Side-chain substitutions in a nanobody designed against a RelE/ParE family toxin

The site on this target, a type II toxin-antitoxin system RelE/ParE family toxin from Verrucomicrobiota, poses a mixed chemical problem. Its helices and strands place hydrophobic side chains among charged ones, so a binder must cover nonpolar surface without stranding polar groups. All structures and binding changes described here are computed, not measured.

Target sequence: MSRTLLYHSAIQREIRGILNYYEDISEQLADDFWDELTSAFDYARRFPFLHHFDPSGRRRCNLKRFPYHFLFLVTDLEIKVTVVRHNSRNPDYGALRR

Starting nanobody (VHH, 118 residues): QVKLEESGGGLVQAGGSLRLSCAASGSITSIFFMGWFRQAPGKEREFVADIIVKNGLEYYADSVKGRFTIYRDNYKNTVYLQMNSLKPEDTAVYYCNAWGKKGAKDYWGQGTQVTVSS

Numbering is sequential along each chain and follows no antibody scheme. All substitutions are in the binder. Each candidate is built on and compared with the reference, the best design so far, which is initially the starting nanobody.

1. Y59F removes the hydroxyl from a CDR2 tyrosine that rests against target Leu6 and Tyr7. With Y59F, the binder is predicted to grip the target worse. No reliable pose emerges, and the original contacts do not explain why the hydroxyl should matter in this setting.

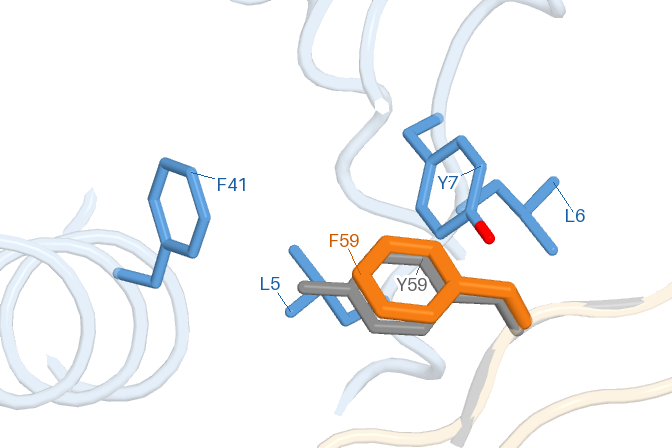
Y59F beside target Leu5, Leu6, Tyr7 and Phe41, with the old side chain gray, the new one orange and target residues blue. Only one of the repeated predictions is pictured each time, with dashes for its possible hydrogen bonds; the text counts only contacts that most of the models share.

2. I52N places an amide in CDR2 where isoleucine lies against target Trp34 and Thr38. The model indicates impaired binding and cannot place the binder with confidence. A polar group is probably a poor replacement for hydrocarbon beside the indole ring.

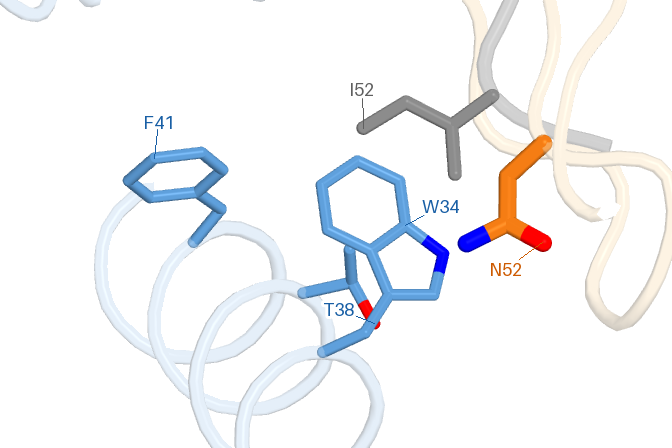
I52N with target Trp34, Thr38 and Phe41.

3. D50R reverses the charge of a CDR2 aspartate that hydrogen-bonds to target Tyr7. The computed effect on binding is unfavorable, and the pose is uncertain. Arginine may be too long for this position and could bring positive charge near target Arg16.

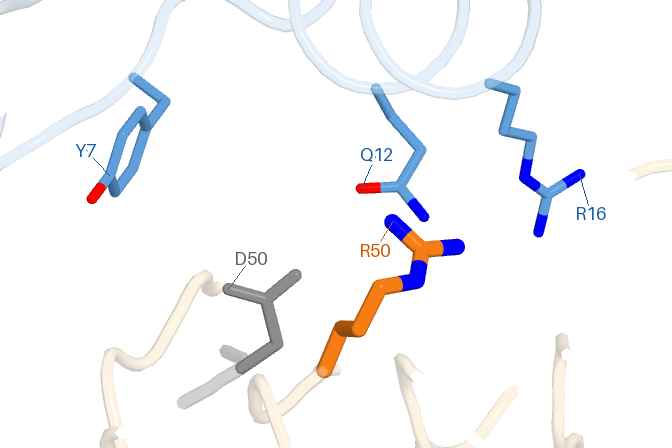
D50R near target Tyr7, Gln12 and Arg16.

4. F33A removes a CDR1 ring that contacts target Gln12 and Trp34. In our computational screen, it is predicted to weaken binding. No dependable complex results, plausibly because a methyl group cannot fill the space the ring leaves.

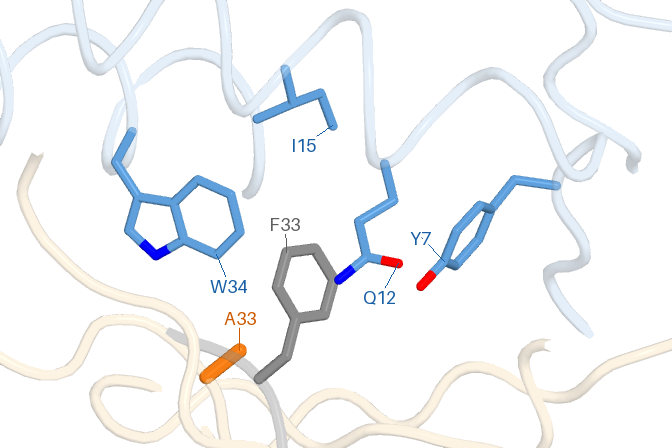
F33A among target Tyr7, Gln12, Ile15 and Trp34.

5. F32L/D50S/I52R changes CDR1 Phe32, which covers target Leu19 and Trp34, along with Asp50, bonded to target Tyr7, and Ile52, against target Trp34 and Thr38. What follows is a predicted impairment of binding, without a settled pose. Charge at the nonpolar Ile52 contact is one possible cause, but the three effects cannot be separated.

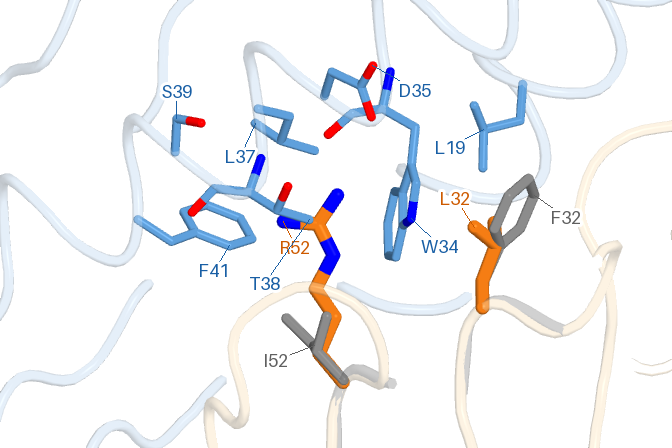
I52R and F32L with target residues including Leu19, Trp34 and Thr38.

6. D106P replaces the CDR3 aspartate that forms a salt bridge with target Arg16. This binder is expected to hold the target less well, and its placement is unresolved. Proline cannot pair with arginine and also restricts the backbone, either of which could be costly.

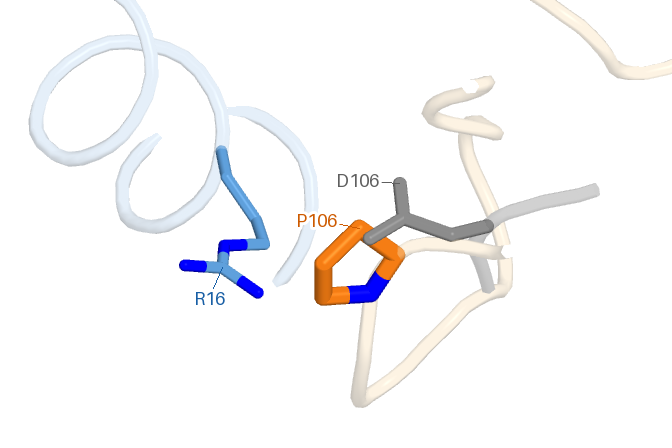
D106P opposite target Arg16.

7. D50L/E58F/A104L introduces three hydrophobic side chains. Binder Asp50 hydrogen-bonds to target Tyr7, whereas Glu58 only grazes target Leu5 and Leu6, and CDR3 Ala104 grazes target Asn20. The model returns impaired binding and no trustworthy pose. The added nonpolar surface may fail to repay the lost hydrogen bond, although no substitution is isolated.

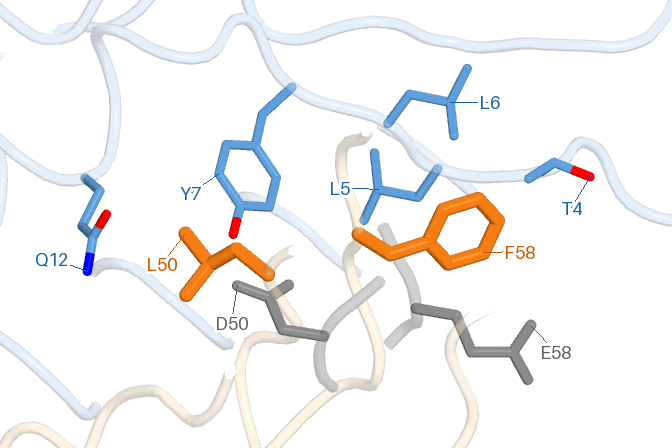
D50L and E58F near target Leu5, Leu6, Tyr7 and Gln12.

8. K54Y exchanges a CDR2 lysine, which lies against target Asp35 and forms a salt bridge with it, for a neutral aromatic residue. The predicted effect is unfavorable for binding. The geometry is uncertain, but loss of the charge pair is the simplest explanation.

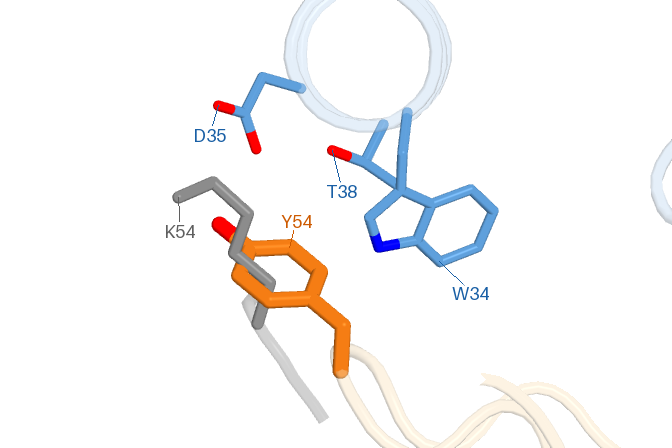
K54Y with target Trp34, Asp35 and Thr38.

9. F32I/L57I/W99F reshapes three hydrophobic contacts: Phe32 with target Leu19 and Trp34, CDR2 Leu57 with target Leu5, Phe41 and Asp42, and CDR3 Trp99 with target Arg16 and Leu19. The screen predicts weaker binding and yields no convincing pose. All three positions stay nonpolar, which suggests that shape matters at one or more of them.

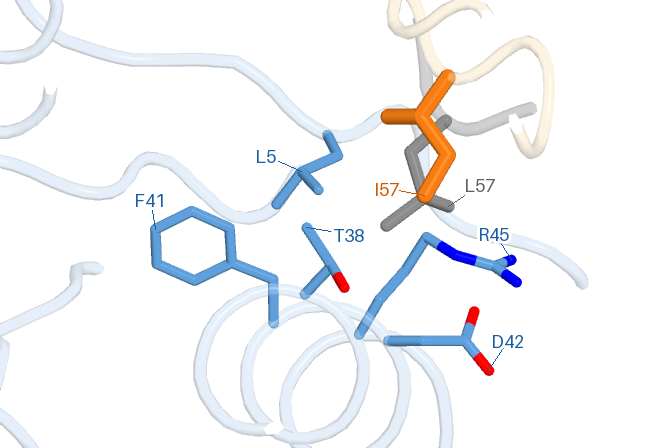
L57I among target Leu5, Thr38, Phe41, Asp42 and Arg45.

10. F33V/L57Y/Y59T shrinks two aromatic residues and enlarges a leucine. Binder Phe33 meets target Gln12 and Trp34, Leu57 meets target Leu5, Phe41 and Asp42, and Tyr59 meets target Leu6 and Tyr7. The computed consequence is impaired binding, with no clear placement. Losing two rings may leave gaps, or the new tyrosine may crowd its neighbors.

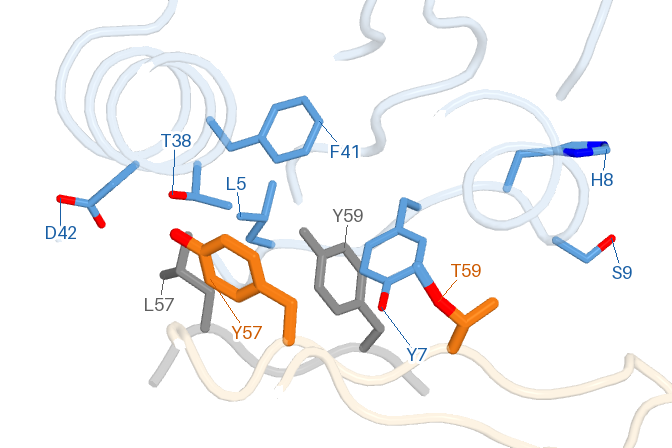
L57Y and Y59T with target residues including Leu5, Tyr7, Phe41 and Asp42.

11. F32Y/I52K/K102Y adds a hydroxyl to the ring on target Leu19 and Trp34, and a charge in place of the isoleucine on target Trp34 and Thr38. It also replaces CDR3 Lys102, whose backbone hydrogen-bonds to target Glu23. The predicted grip is worse and the pose unreliable. This fits a preference for hydrocarbon at position 52, though the other substitutions may contribute.

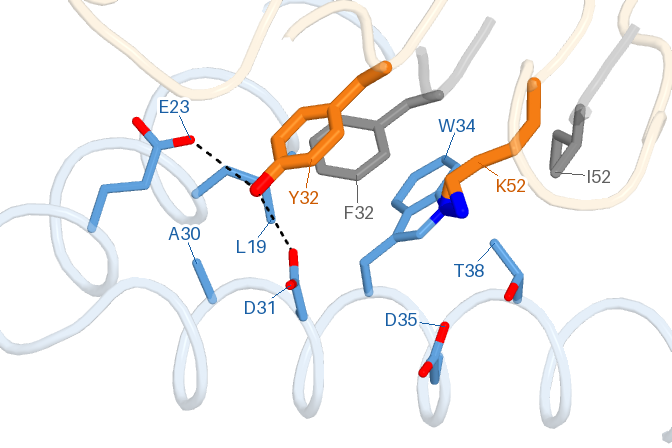
F32Y and I52K near target residues including Leu19, Trp34, Asp35 and Thr38.

12. F32V/I52N/K101R alters Phe32, on target Leu19 and Trp34, Ile52, on target Trp34 and Thr38, and CDR3 Lys101, which pairs with target Asp31. Modelled binding is impaired, and no firm pose is found. I52N is unfavorable alone and could account for this, so little can be inferred about its companions.

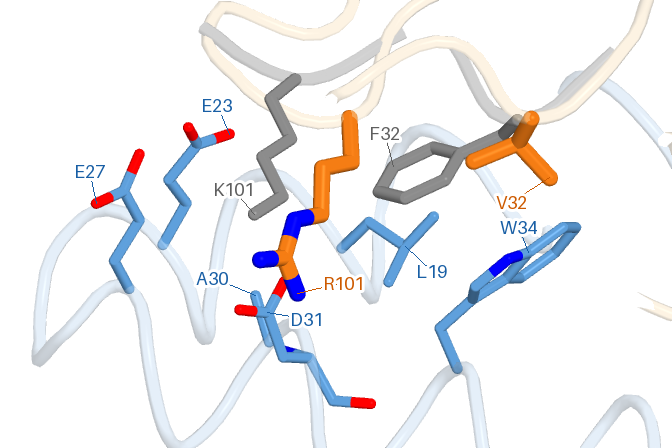
K101R and F32V with target residues including Leu19, Asp31 and Trp34.

13. G103L adds a side chain to a CDR3 glycine that only brushes target Asn20 and Glu23. The effect on predicted binding is unfavorable, leaving the binder's position in doubt. Such light contacts explain little, but the loop may need glycine's flexibility or small size.

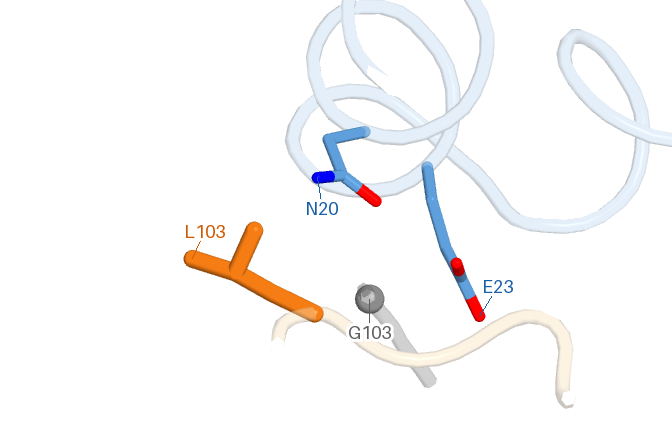
G103L beside target Asn20 and Glu23.

14. F32V, now alone, puts a small branched side chain in place of the ring on target Leu19 and Trp34. The screen predicts stronger binding, and this candidate becomes the reference. Val32 keeps both contacts. Binder Phe33 gains target Tyr7 but loses Trp34, while binder Lys54 and Leu57 gain target Thr38 and Leu6, respectively. Binder Tyr59 leaves target Leu6, and the salt bridge from framework Lys65 to target Glu78 breaks. The smaller residue may let the surfaces settle together differently.

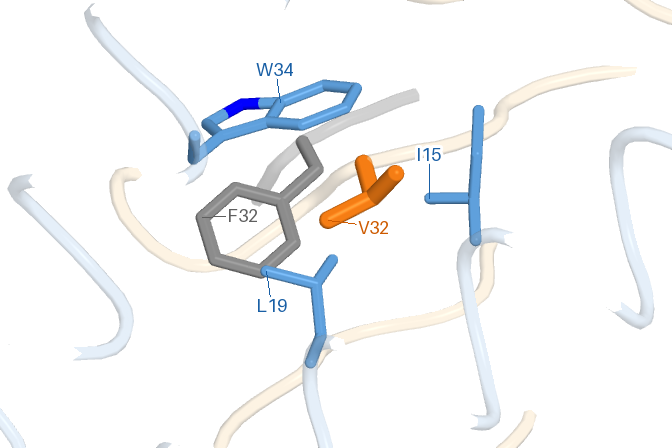
F32V with target Ile15, Leu19 and Trp34.

15. W99L replaces the CDR3 indole lying on target Arg16 and Leu19 with a smaller aliphatic group. What follows is a large predicted impairment of binding, with no credible pose. In this background, leucine probably leaves uncovered a surface that nothing else reaches.

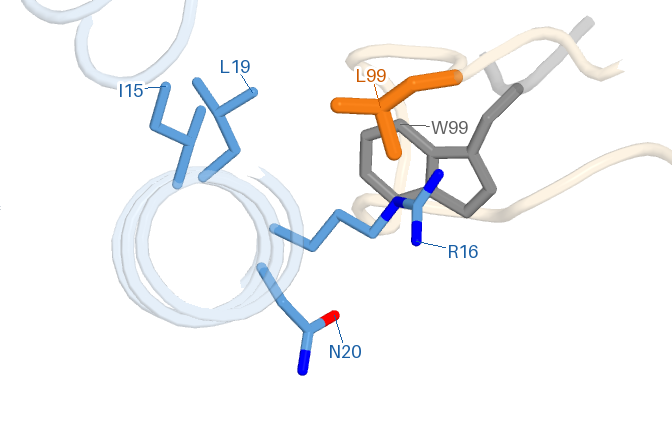
W99L near target Ile15, Arg16, Leu19 and Asn20.

16. Y59F/W99L/A104Y changes Tyr59, now against target Tyr7, His8 and Ser9, Trp99, on target Arg16 and Leu19, and Ala104, which skims target Asn20. With these substitutions, the binder is predicted to grip far better, and it becomes the reference. The pose shifts. Phe59 nestles against target Leu5, Leu6, Tyr7 and Phe41, while Leu99 keeps only slight contact with its former partners. Tyr104 lies on target Leu19, Glu23, Ala30 and Trp34 and hydrogen-bonds to target Asp31. Binder Phe33 trades target Tyr7 and Gln12 for Arg16 and Trp34, framework Phe37 reaches target Gln12, and Val32 loses target Leu19.

Y59F and W99L are each unfavorable alone, the former tested before F32V, so their effects appear to depend on context. Tyr104 may take over coverage of target Leu19 while the smaller Leu99 allows the shift, but A104Y is not tested alone and the gain belongs to the combination.

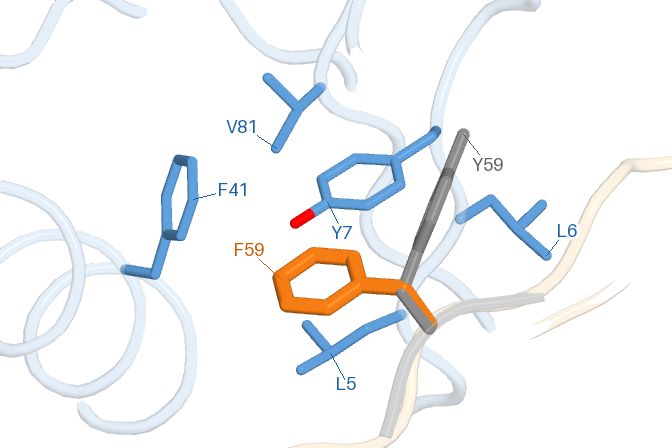
Y59F among target Leu5, Leu6, Tyr7, Phe41 and Val81.

17. E58I makes a CDR2 glutamate, in marginal contact with target Leu5, hydrophobic. The model indicates essentially unaltered binding, and the reference is kept. Ile58 is just as peripheral, which probably leaves it little surface to bury.

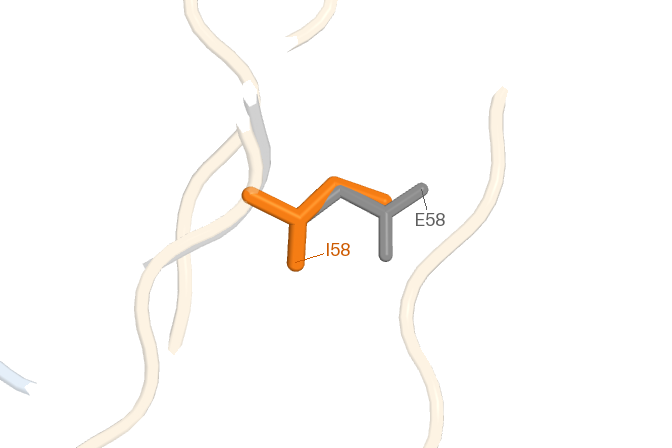
E58I, with no target residue close enough to be drawn.

18. F59W enlarges the ring that sits against target Leu5, Leu6, Tyr7 and Phe41. The computed effect on binding is strongly unfavorable, and the complex can no longer be placed reliably. The space that accommodates a phenyl ring is probably too tight for an indole.

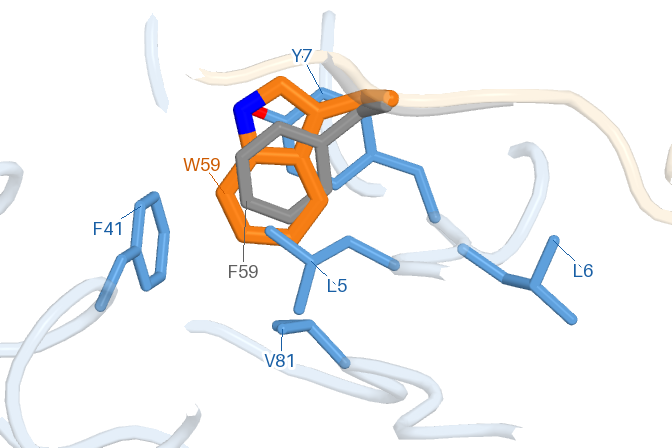
F59W with target Leu5, Leu6, Tyr7, Phe41 and Val81.

19. D50N neutralizes, at similar size, the aspartate that now hydrogen-bonds to target Gln12. Our screen predicts strengthened binding, and this candidate becomes the reference. Asn50 touches target Tyr7 and Gln12 only lightly, and a backbone hydrogen bond from binder Gly103 to target Glu23 is lost. The contacts do not explain the gain, though a neutral amide may cost less to bury than a carboxylate.

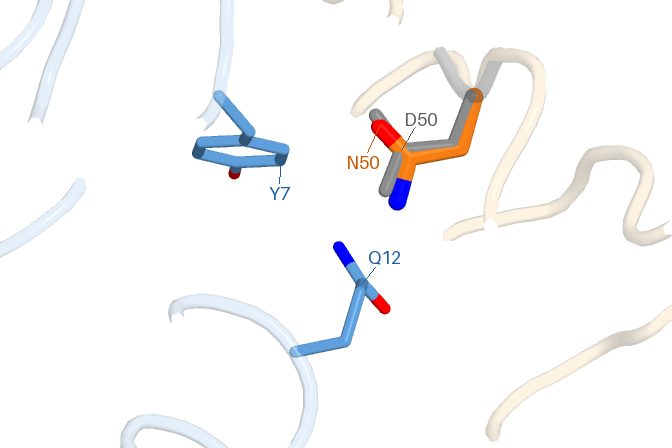
D50N beside target Tyr7 and Gln12.

The best design overall carries F32V/D50N/Y59F/W99L/A104Y. It is predicted to bind far better than the starting nanobody, with a confidently modelled interface.

Final sequence: QVKLEESGGGLVQAGGSLRLSCAASGSITSIVFMGWFRQAPGKEREFVANIIVKNGLEFYADSVKGRFTIYRDNYKNTVYLQMNSLKPEDTAVYYCNALGKKGYKDYWGQGTQVTVSS

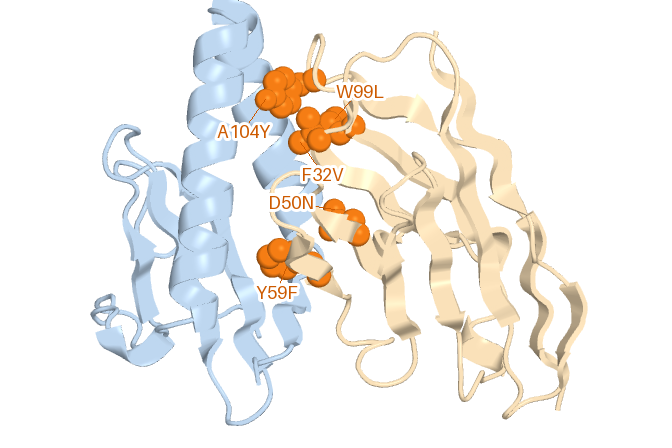
The final complex, with the target pale blue, the binder pale orange and side chains that differ from the start as orange spheres.

For this target, the predictions favor closely fitted nonpolar contacts in two regions. On the helical surface, binder Val32, Phe33 and Ile52 cover target Trp34, while Tyr104 covers target Leu19 and Ala30 and hydrogen-bonds to Asp31. At the strand, binder Leu57 and Phe59 meet target Leu5 and Phe41, and the backbone of Tyr60 hydrogen-bonds to that of target Leu5 and Tyr7. Framework Phe37 and Phe47 add contact with target Gln12.

Complementary charges accompany this packing: binder Lys54 pairs with target Asp35, Asp106 with Arg16, Lys65 with Glu78, and Asp62 with Lys80, although Asp62 also lies near the like charge of target Glu78. Only the first two pairs are probed by substitution, and the predictions favor keeping both.

The models prefer a small hydrophobic residue at binder position 32, a ring at 33, hydrocarbon at 52 and, in the final pose, a neutral amide at 50 and a phenyl ring at 59. They disfavor arginine at 50, polar or charged groups at 52, tryptophan at 59, leucine at 103, and leucine at 99 without the accompanying substitutions at 59 and 104.